The target is peptide methionine sulfoxide reductase from Jannaschia: MTDAETVSAALHDLPLGTFRTEVAGVDWIVTRTLFSRGASEKLVARALDGSDYISFNLYRLDRGPLLKPCEMPRAKVVAFMADLVQRR

The starting design is a 93-residue minibinder: NRRQREFLEELDRRLDELVDSFPPNADDESLDRRLEVLDKILNEAFPIKMAVAAGGKLPGFTPEDFERSMRELRRLLAELKEVVEEAKRRARQ

A model of the two together, with the target as the first chain:
Amino acid sequence: MTDAETVSAALHDLPLGTFRTEVAGVDWIVTRTLFSRGASEKLVARALDGSDYISFNLYRLDRGPLLKPCEMPRAKVVAFMADLVQRR
Amino acid sequence: NRRQREFLEELDRRLDELVDSFPPNADDESLDRRLEVLDKILNEAFPIKMAVAAGGKLPGFTPEDFERSMRELRRLLAELKEVVEEAKRRARQ
Repeated sequence: MTDAETVSAALHDLPLGTFRTEVAGVDWIVTRTLFSRGASEKLVARALDGSDYISFNLYRLDRGPLLKPCEMPRAKVVAFMADLVQRR
Repeated sequence: NRRQREFLEELDRRLDELVDSFPPNADDESLDRRLEVLDKILNEAFPIKMAVAAGGKLPGFTPEDFERSMRELRRLLAELKEVVEEAKRRARQ
């Protein structure tokens, strides 16, 4: 699976809206929002201790999902989502 | 608040219409342009969605910020419509 496919699948396991979770021993507040009935979505997460921040958009196209990090490395987003799903 | 919720509903409706009208055989340039504008829309709309979830008041997001974001989102929707229309013209050749 591509990184984008992995992130897309992981997103479906999360609640919509704002929720608190623990990722790698740190508490985070996460907001997941949908646009266009789920054809597009945005996730923003902030570590409650102020140490870190995640932001990305994901688009579900006919040719497959496309992951668009918001001014951060792709690998950072992918690692965060992998850790987040493992805690569930 | 009611104005924020009503605006988000209008935004969702217009986005659905524009996504539905985008040609399925669009070239890569047209798709890249669409995604560029969609990134700006999602990023601009996100604080409004947070404010609605918080009951209409979000710290650091003033009524002036809301008004500015509405104007920008309307501009971005017009831009997205232009992108869709250009994609249609290119697909018709």

The site is a stretch of target β-strands and the adjoining loops. It offers the aromatic rings of Phe35 and Tyr59, a patch formed by Thr31, Thr33 and Val44, the amide of Asn57, and positive charges at Arg37, Lys42, Arg63 and Lys68. The binder lays its second helix across this surface, from Asp28 at one end to Lys49 at the other, while Asp16 in its first helix pairs with target Arg37. All structures and binding effects here are computed, not measured.

Each mutant is compared with the reference, the best design so far, which at first is the starting design.

L38Y, in the binder's second helix, leaves predicted binding about unchanged. Leu38 rests against target Tyr59, and the new tyrosine does the same, finding no further partner for its ring or hydroxyl. Elsewhere, binder Asp16 and Asp20 pick up contacts with target Arg37, with no net benefit. The edit is not kept.

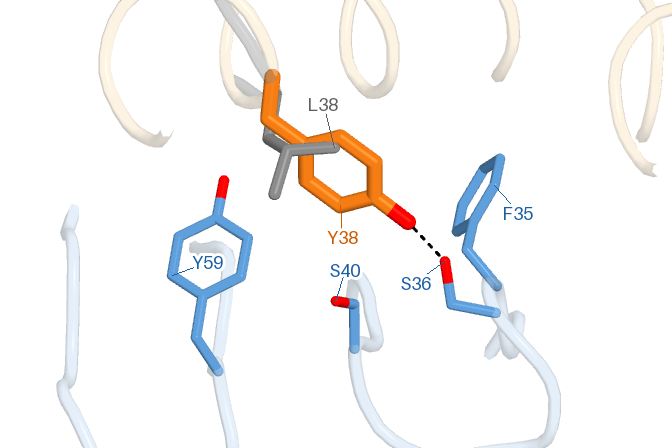
L38Y near target Phe35, Ser36, Ser40 and Tyr59, with the old side chain in gray, the new one in orange and target residues in blue. In every panel, a dashed line is a polar contact in that particular model; the text goes by what most predictions agree on, which may be fewer bonds.

The D28T mutant ranks lower. Binder Asp28 forms a salt bridge with Arg63 in a target loop, whereas the neutral threonine makes no lasting contact with the target. Losing the charge pair is the likely cost, and aspartate stays.

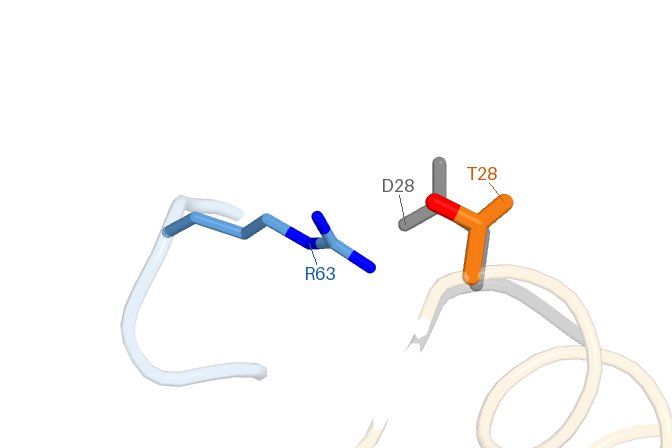
D28T beside target Arg63.

D39L brings a large predicted loss. Binder Asp39, near the middle of the interface, hydrogen-bonds to target Asn57 and Tyr59, lies against the latter, and forms a salt bridge with Lys68. Leucine is similar in shape, but its side chain can supply neither hydrogen bonds nor charge. The mutant cannot be placed reliably on the target, so its own contacts are unknown.

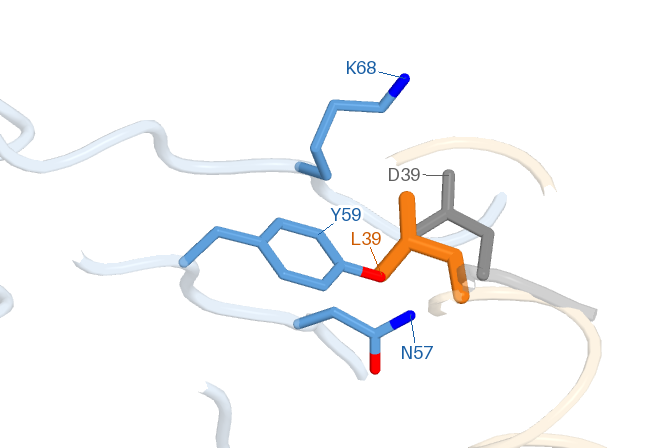
D39L laid onto the reference pose, with target Asn57, Tyr59 and Lys68.

With L35R, predicted affinity decreases sharply. Binder Leu35, one helical turn before Asp39, makes hydrophobic contact with target Tyr59 and Leu61. The mutant has no dependable bound arrangement, plausibly because arginine spoils that packing and brings a positive charge toward target Arg63 and Lys68.

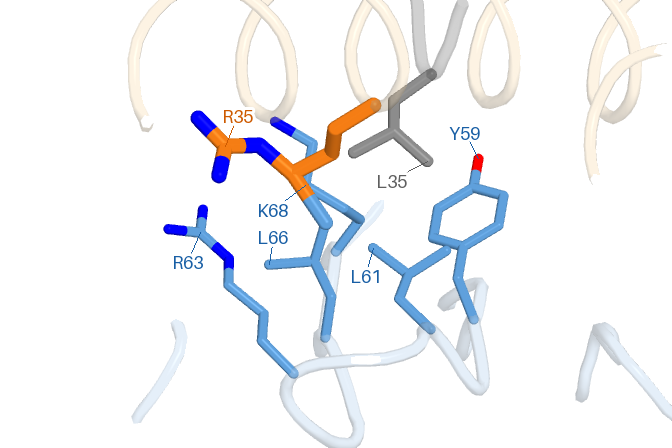
L35R among target Tyr59, Leu61, Arg63, Leu66 and Lys68.

L42F is a much poorer predicted binder. Binder Leu42 nestles among target Phe35, Ser40, Asn57 and Tyr59, and with phenylalanine the docking becomes uncertain. Both side chains are hydrophobic, so shape is the probable issue: a position this closely surrounded may have no room for a larger, rigid ring.

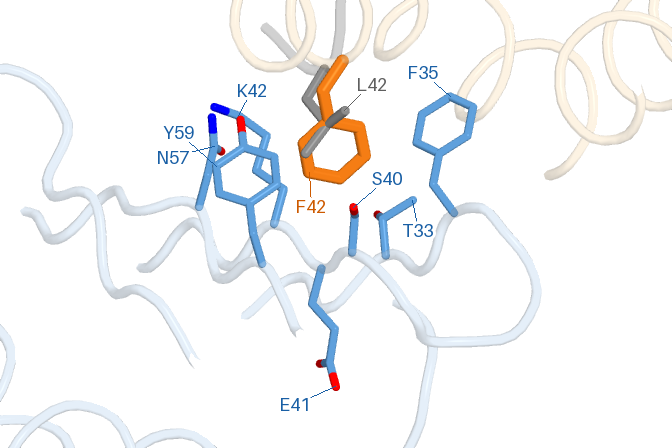
L42F with target residues including Phe35, Ser40, Asn57 and Tyr59.

Predicted binding is greatly reduced by D39S. Serine preserves the hydrogen bonding to target Tyr59, but gives up the packing against it, the bond to Asn57 and the salt bridge to Lys68. A new salt bridge from binder Asp20 to target Arg37 does not compensate. Polarity alone seems insufficient here, which points to the reach and charge of the carboxylate.

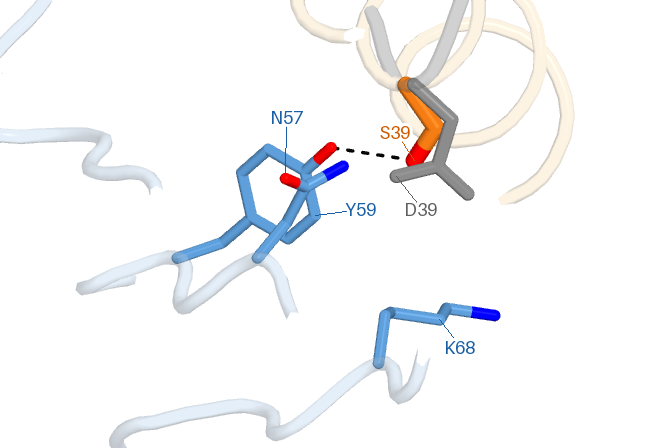
D39S facing target Asn57, Tyr59 and Lys68.

K49L ranks lower than the reference. Binder Lys49 lies along target Thr33 and Phe35 and hydrogen-bonds to the backbone of Leu34. Leucine holds none of these contacts, and binder Ala45 also parts from Phe35, although binder Asp12 gains a bond to the backbone of target Ser36. The polar tip of lysine may help seat this end of the helix.

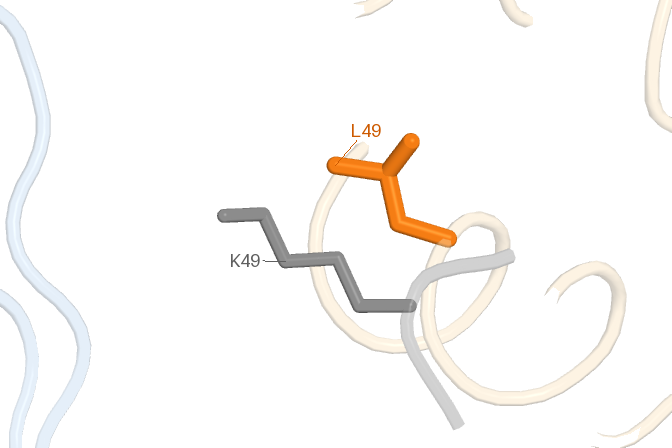
K49L, with the old binder laid onto the new pose.

For N43E, the predicted loss is large. Binder Asn43 hydrogen-bonds to target Lys42 and Asn57. Glutamate might look like a good partner for the lysine, yet no convincing complex emerges. It is longer than asparagine and cannot donate a side-chain hydrogen bond, and either difference could upset the arrangement.

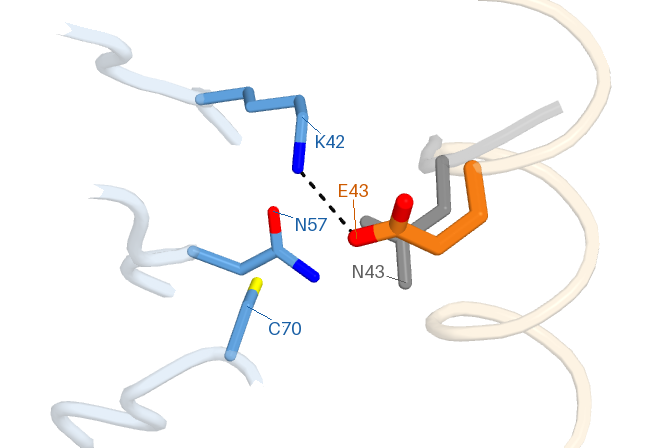
N43E near target Lys42, Asn57 and Cys70.

N43S ranks far lower, and its position on the target is uncertain. Serine is neutral and can both donate and accept, but may be too short to bridge target Lys42 and Asn57. Taken with the glutamate result, this suggests that the particular geometry of the asparagine amide matters.

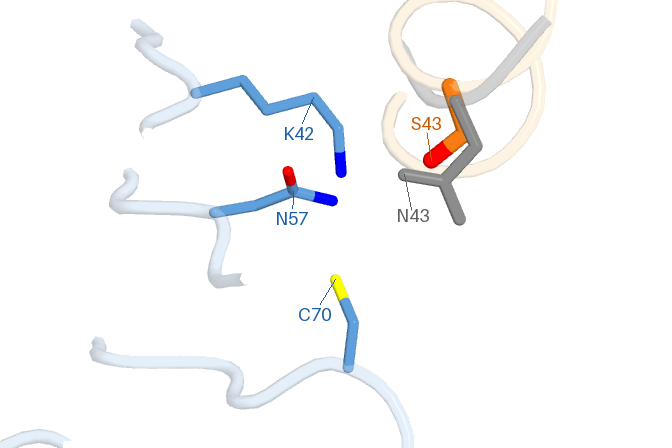
N43S superimposed on the reference pose, with target Lys42, Asn57 and Cys70.

D28F makes a far poorer predicted binder. Like threonine, phenylalanine cannot form the salt bridge to target Arg63, but this time the whole binding mode is in doubt. A bulky nonpolar ring at a charged edge may add a penalty beyond the missing charge.

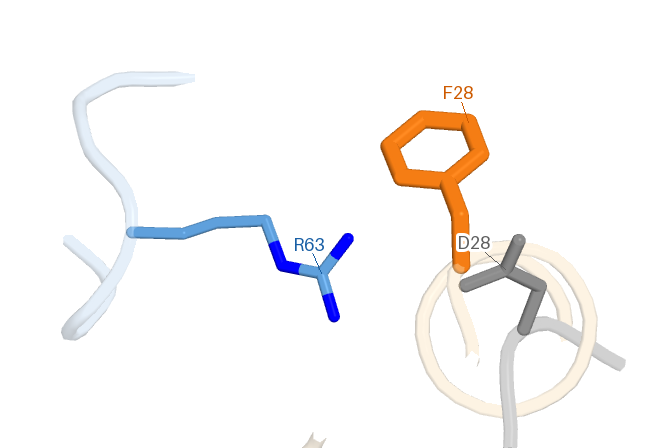
D28F next to target Arg63.

With D39K, predicted binding is strongly reduced, and no trustworthy placement remains. The edit reverses the charge facing target Lys68, so an attraction probably becomes a repulsion. Lysine also cannot accept side-chain hydrogen bonds from target Asn57 and Tyr59.

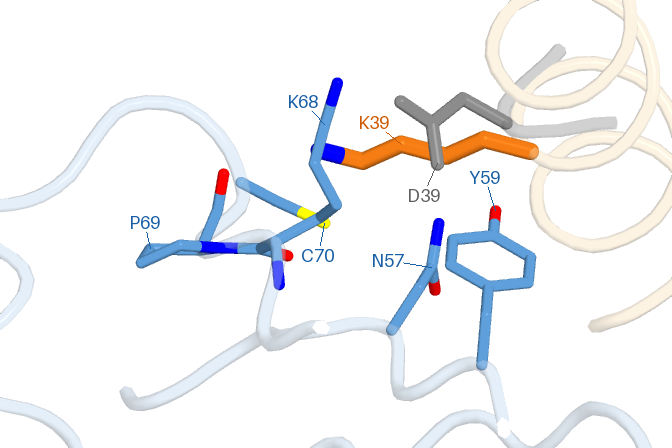
D39K laid onto the reference pose, with target Asn57, Tyr59, Lys68, Pro69 and Cys70.

The D39Y mutant ranks far lower and has no well-defined complex. Tyrosine has a hydroxyl, but carries it at the end of a large neutral ring, presumably well beyond the point where aspartate meets target Asn57, Tyr59 and Lys68.

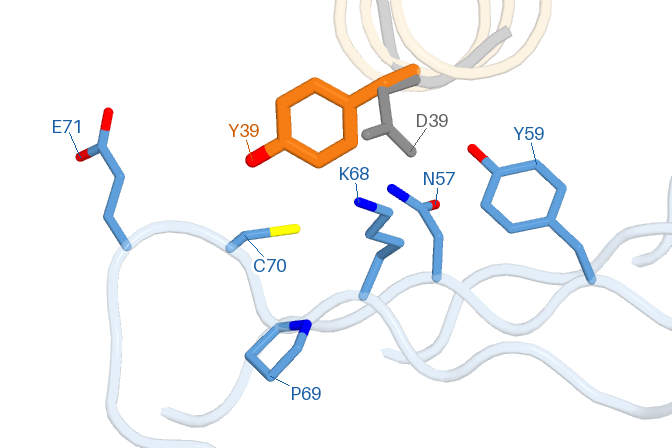
D39Y with target Asn57, Tyr59 and Lys68 through Glu71.

K49E causes a steep decrease in predicted affinity. Lysine can donate a hydrogen bond to the backbone of target Leu34, while glutamate cannot, and its negative charge would sit poorly beside a carbonyl oxygen. This is an inference from the old contacts, since the mutant's placement is unreliable.

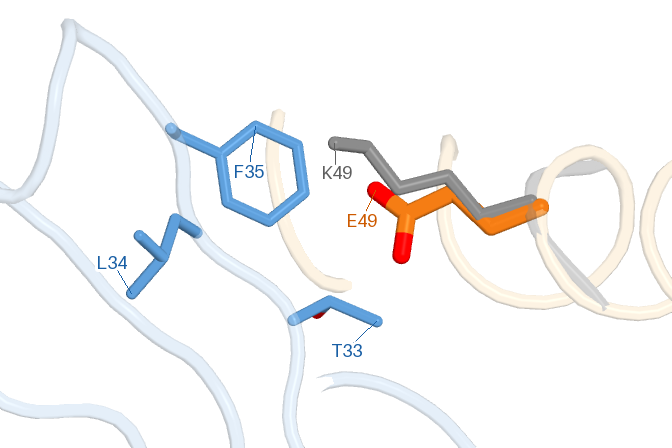
K49E superimposed on the reference pose, with target Thr33, Leu34 and Phe35.

F46N gives a large predicted loss. The ring of binder Phe46 covers target Thr31, Thr33, Lys42 and Val44, whose methyl and methylene groups offer more nonpolar surface than the residue types suggest. A small polar amide probably cannot replace that cover, and the mutant finds no clear seat on the target.

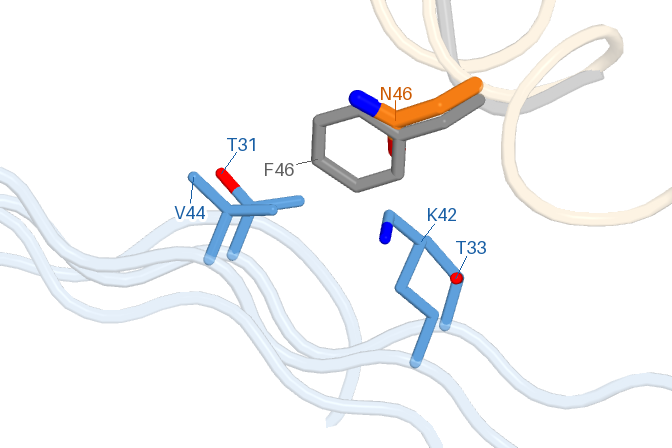
F46N laid onto the reference pose, with target Thr31, Thr33, Lys42 and Val44.

D39M is a much poorer predicted binder, with no credible bound structure. Methionine is flexible, but that is unlikely to make up for the polar bonds to target Asn57, Tyr59 and Lys68. Every replacement tried here lacks the carboxylate, the simplest common explanation for their losses. The starting design is still the reference.

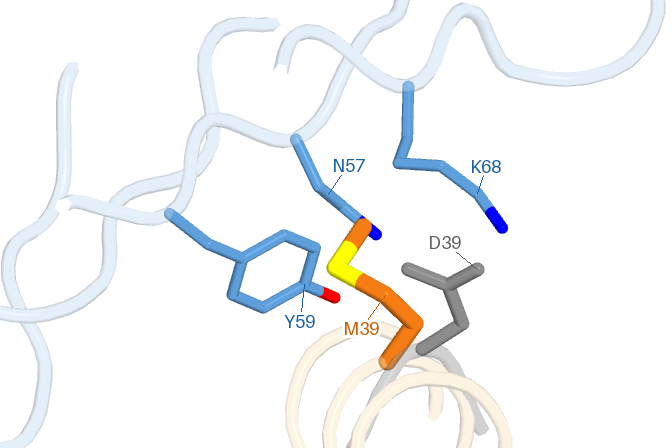
D39M overlaid on the reference pose, with target Asn57, Tyr59 and Lys68.

With K49Q, predicted binding is improved. Glutamine keeps the packing against target Thr33 and Phe35 and hydrogen-bonds to Thr33, in place of lysine's bond to the Leu34 backbone. In the binder's first helix, Leu11 and Asp12 now touch target Phe35, and Asp12 bonds to the backbone of Ser36. Lysine and glutamine can both donate side-chain hydrogen bonds, unlike leucine and glutamate, which may be why they suit this position. This mutant becomes the reference.

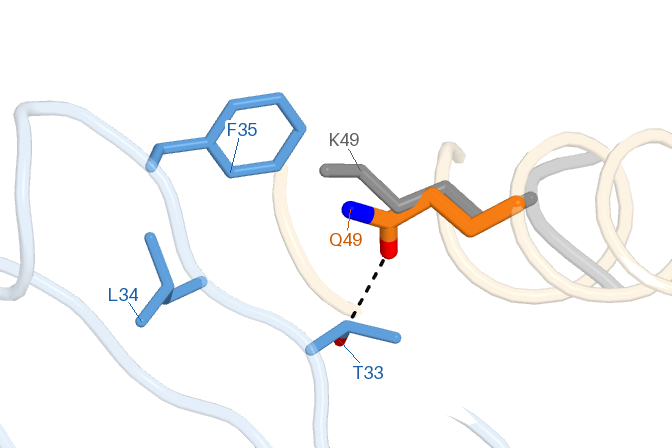
K49Q alongside target Thr33, Leu34 and Phe35.

L15Y, in the first helix, ranks higher than the K49Q reference. Binder Leu15 touches target Phe35. Tyrosine retains that contact, extends to Ser36 and Ser40, and hydrogen-bonds to Ser40. Binder Gln49 also gains a bond to the backbone of target Leu34. A ring tipped with a hydroxyl seems well matched to a spot where an aromatic residue borders serines. The reference is now K49Q+L15Y.

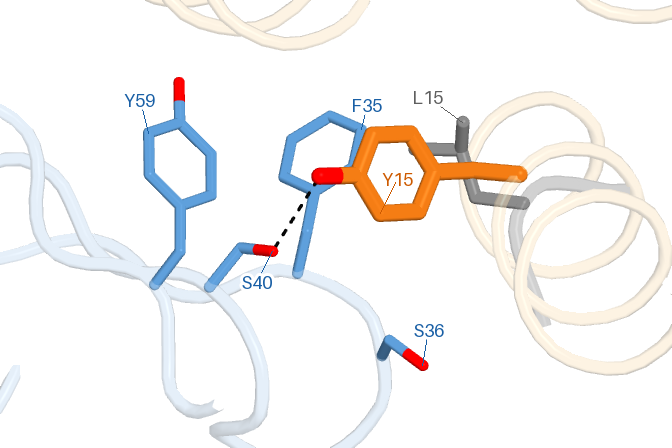
L15Y near target Phe35, Ser36, Ser40 and Tyr59.

Adding L38E yields a predicted gain, and the edit is kept. Glutamate leans on target Tyr59 as leucine did, with no new salt bridge or hydrogen bond, while binder Tyr15 loses its packing against target Ser40 but keeps the hydrogen bond. These contacts do not explain the gain. A longer-range attraction to the site's positive charges is one possibility.

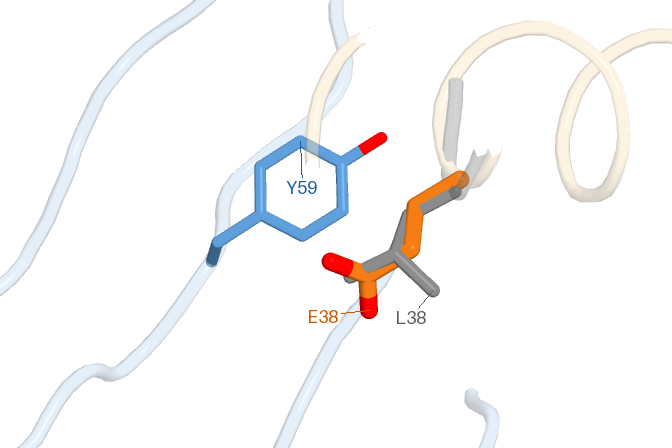
L38E beside target Tyr59.

The best design overall is L15Y+L38E+K49Q, a far better predicted binder than the start, with a confidently modelled interface. Its sequence is: NRRQREFLEELDRRYDELVDSFPPNADDESLDRRLEVEDKILNEAFPIQMAVAAGGKLPGFTPEDFERSMRELRRLLAELKEVVEEAKRRARQ

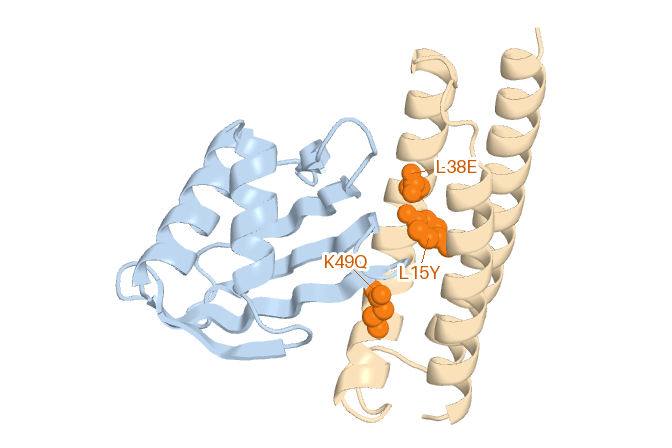
The final complex, with the target in pale blue, the binder in pale orange and the side chains that differ from the start as orange spheres.

The predictions favor a helix laid across the target's strands with a closely matched polar center. Binder position 39 needs aspartate to engage target Asn57, Tyr59 and Lys68, and position 43 prefers asparagine to link target Lys42 and Asn57. Around them, the favored packing comes from leucine at 35 against target Tyr59, leucine at 42 between target Phe35 and Tyr59, and phenylalanine at 46 over the target's threonine and valine patch. Binder Leu31 and Ala45 also make contact but were never varied.

Toward the edges, the predictions favor aspartate at binder position 28 to pair with target Arg63, glutamate at 38 beside target Tyr59, glutamine at 49 to bond with target Thr33 and the Leu34 backbone, and tyrosine at 15 to reach from target Phe35 to Ser40. They argue against removing the acids at 28 and 39, a positive charge at 35, a bulky ring at 42, glutamate or serine at 43, a small polar residue at 46, and a purely hydrophobic or acidic side chain at 49.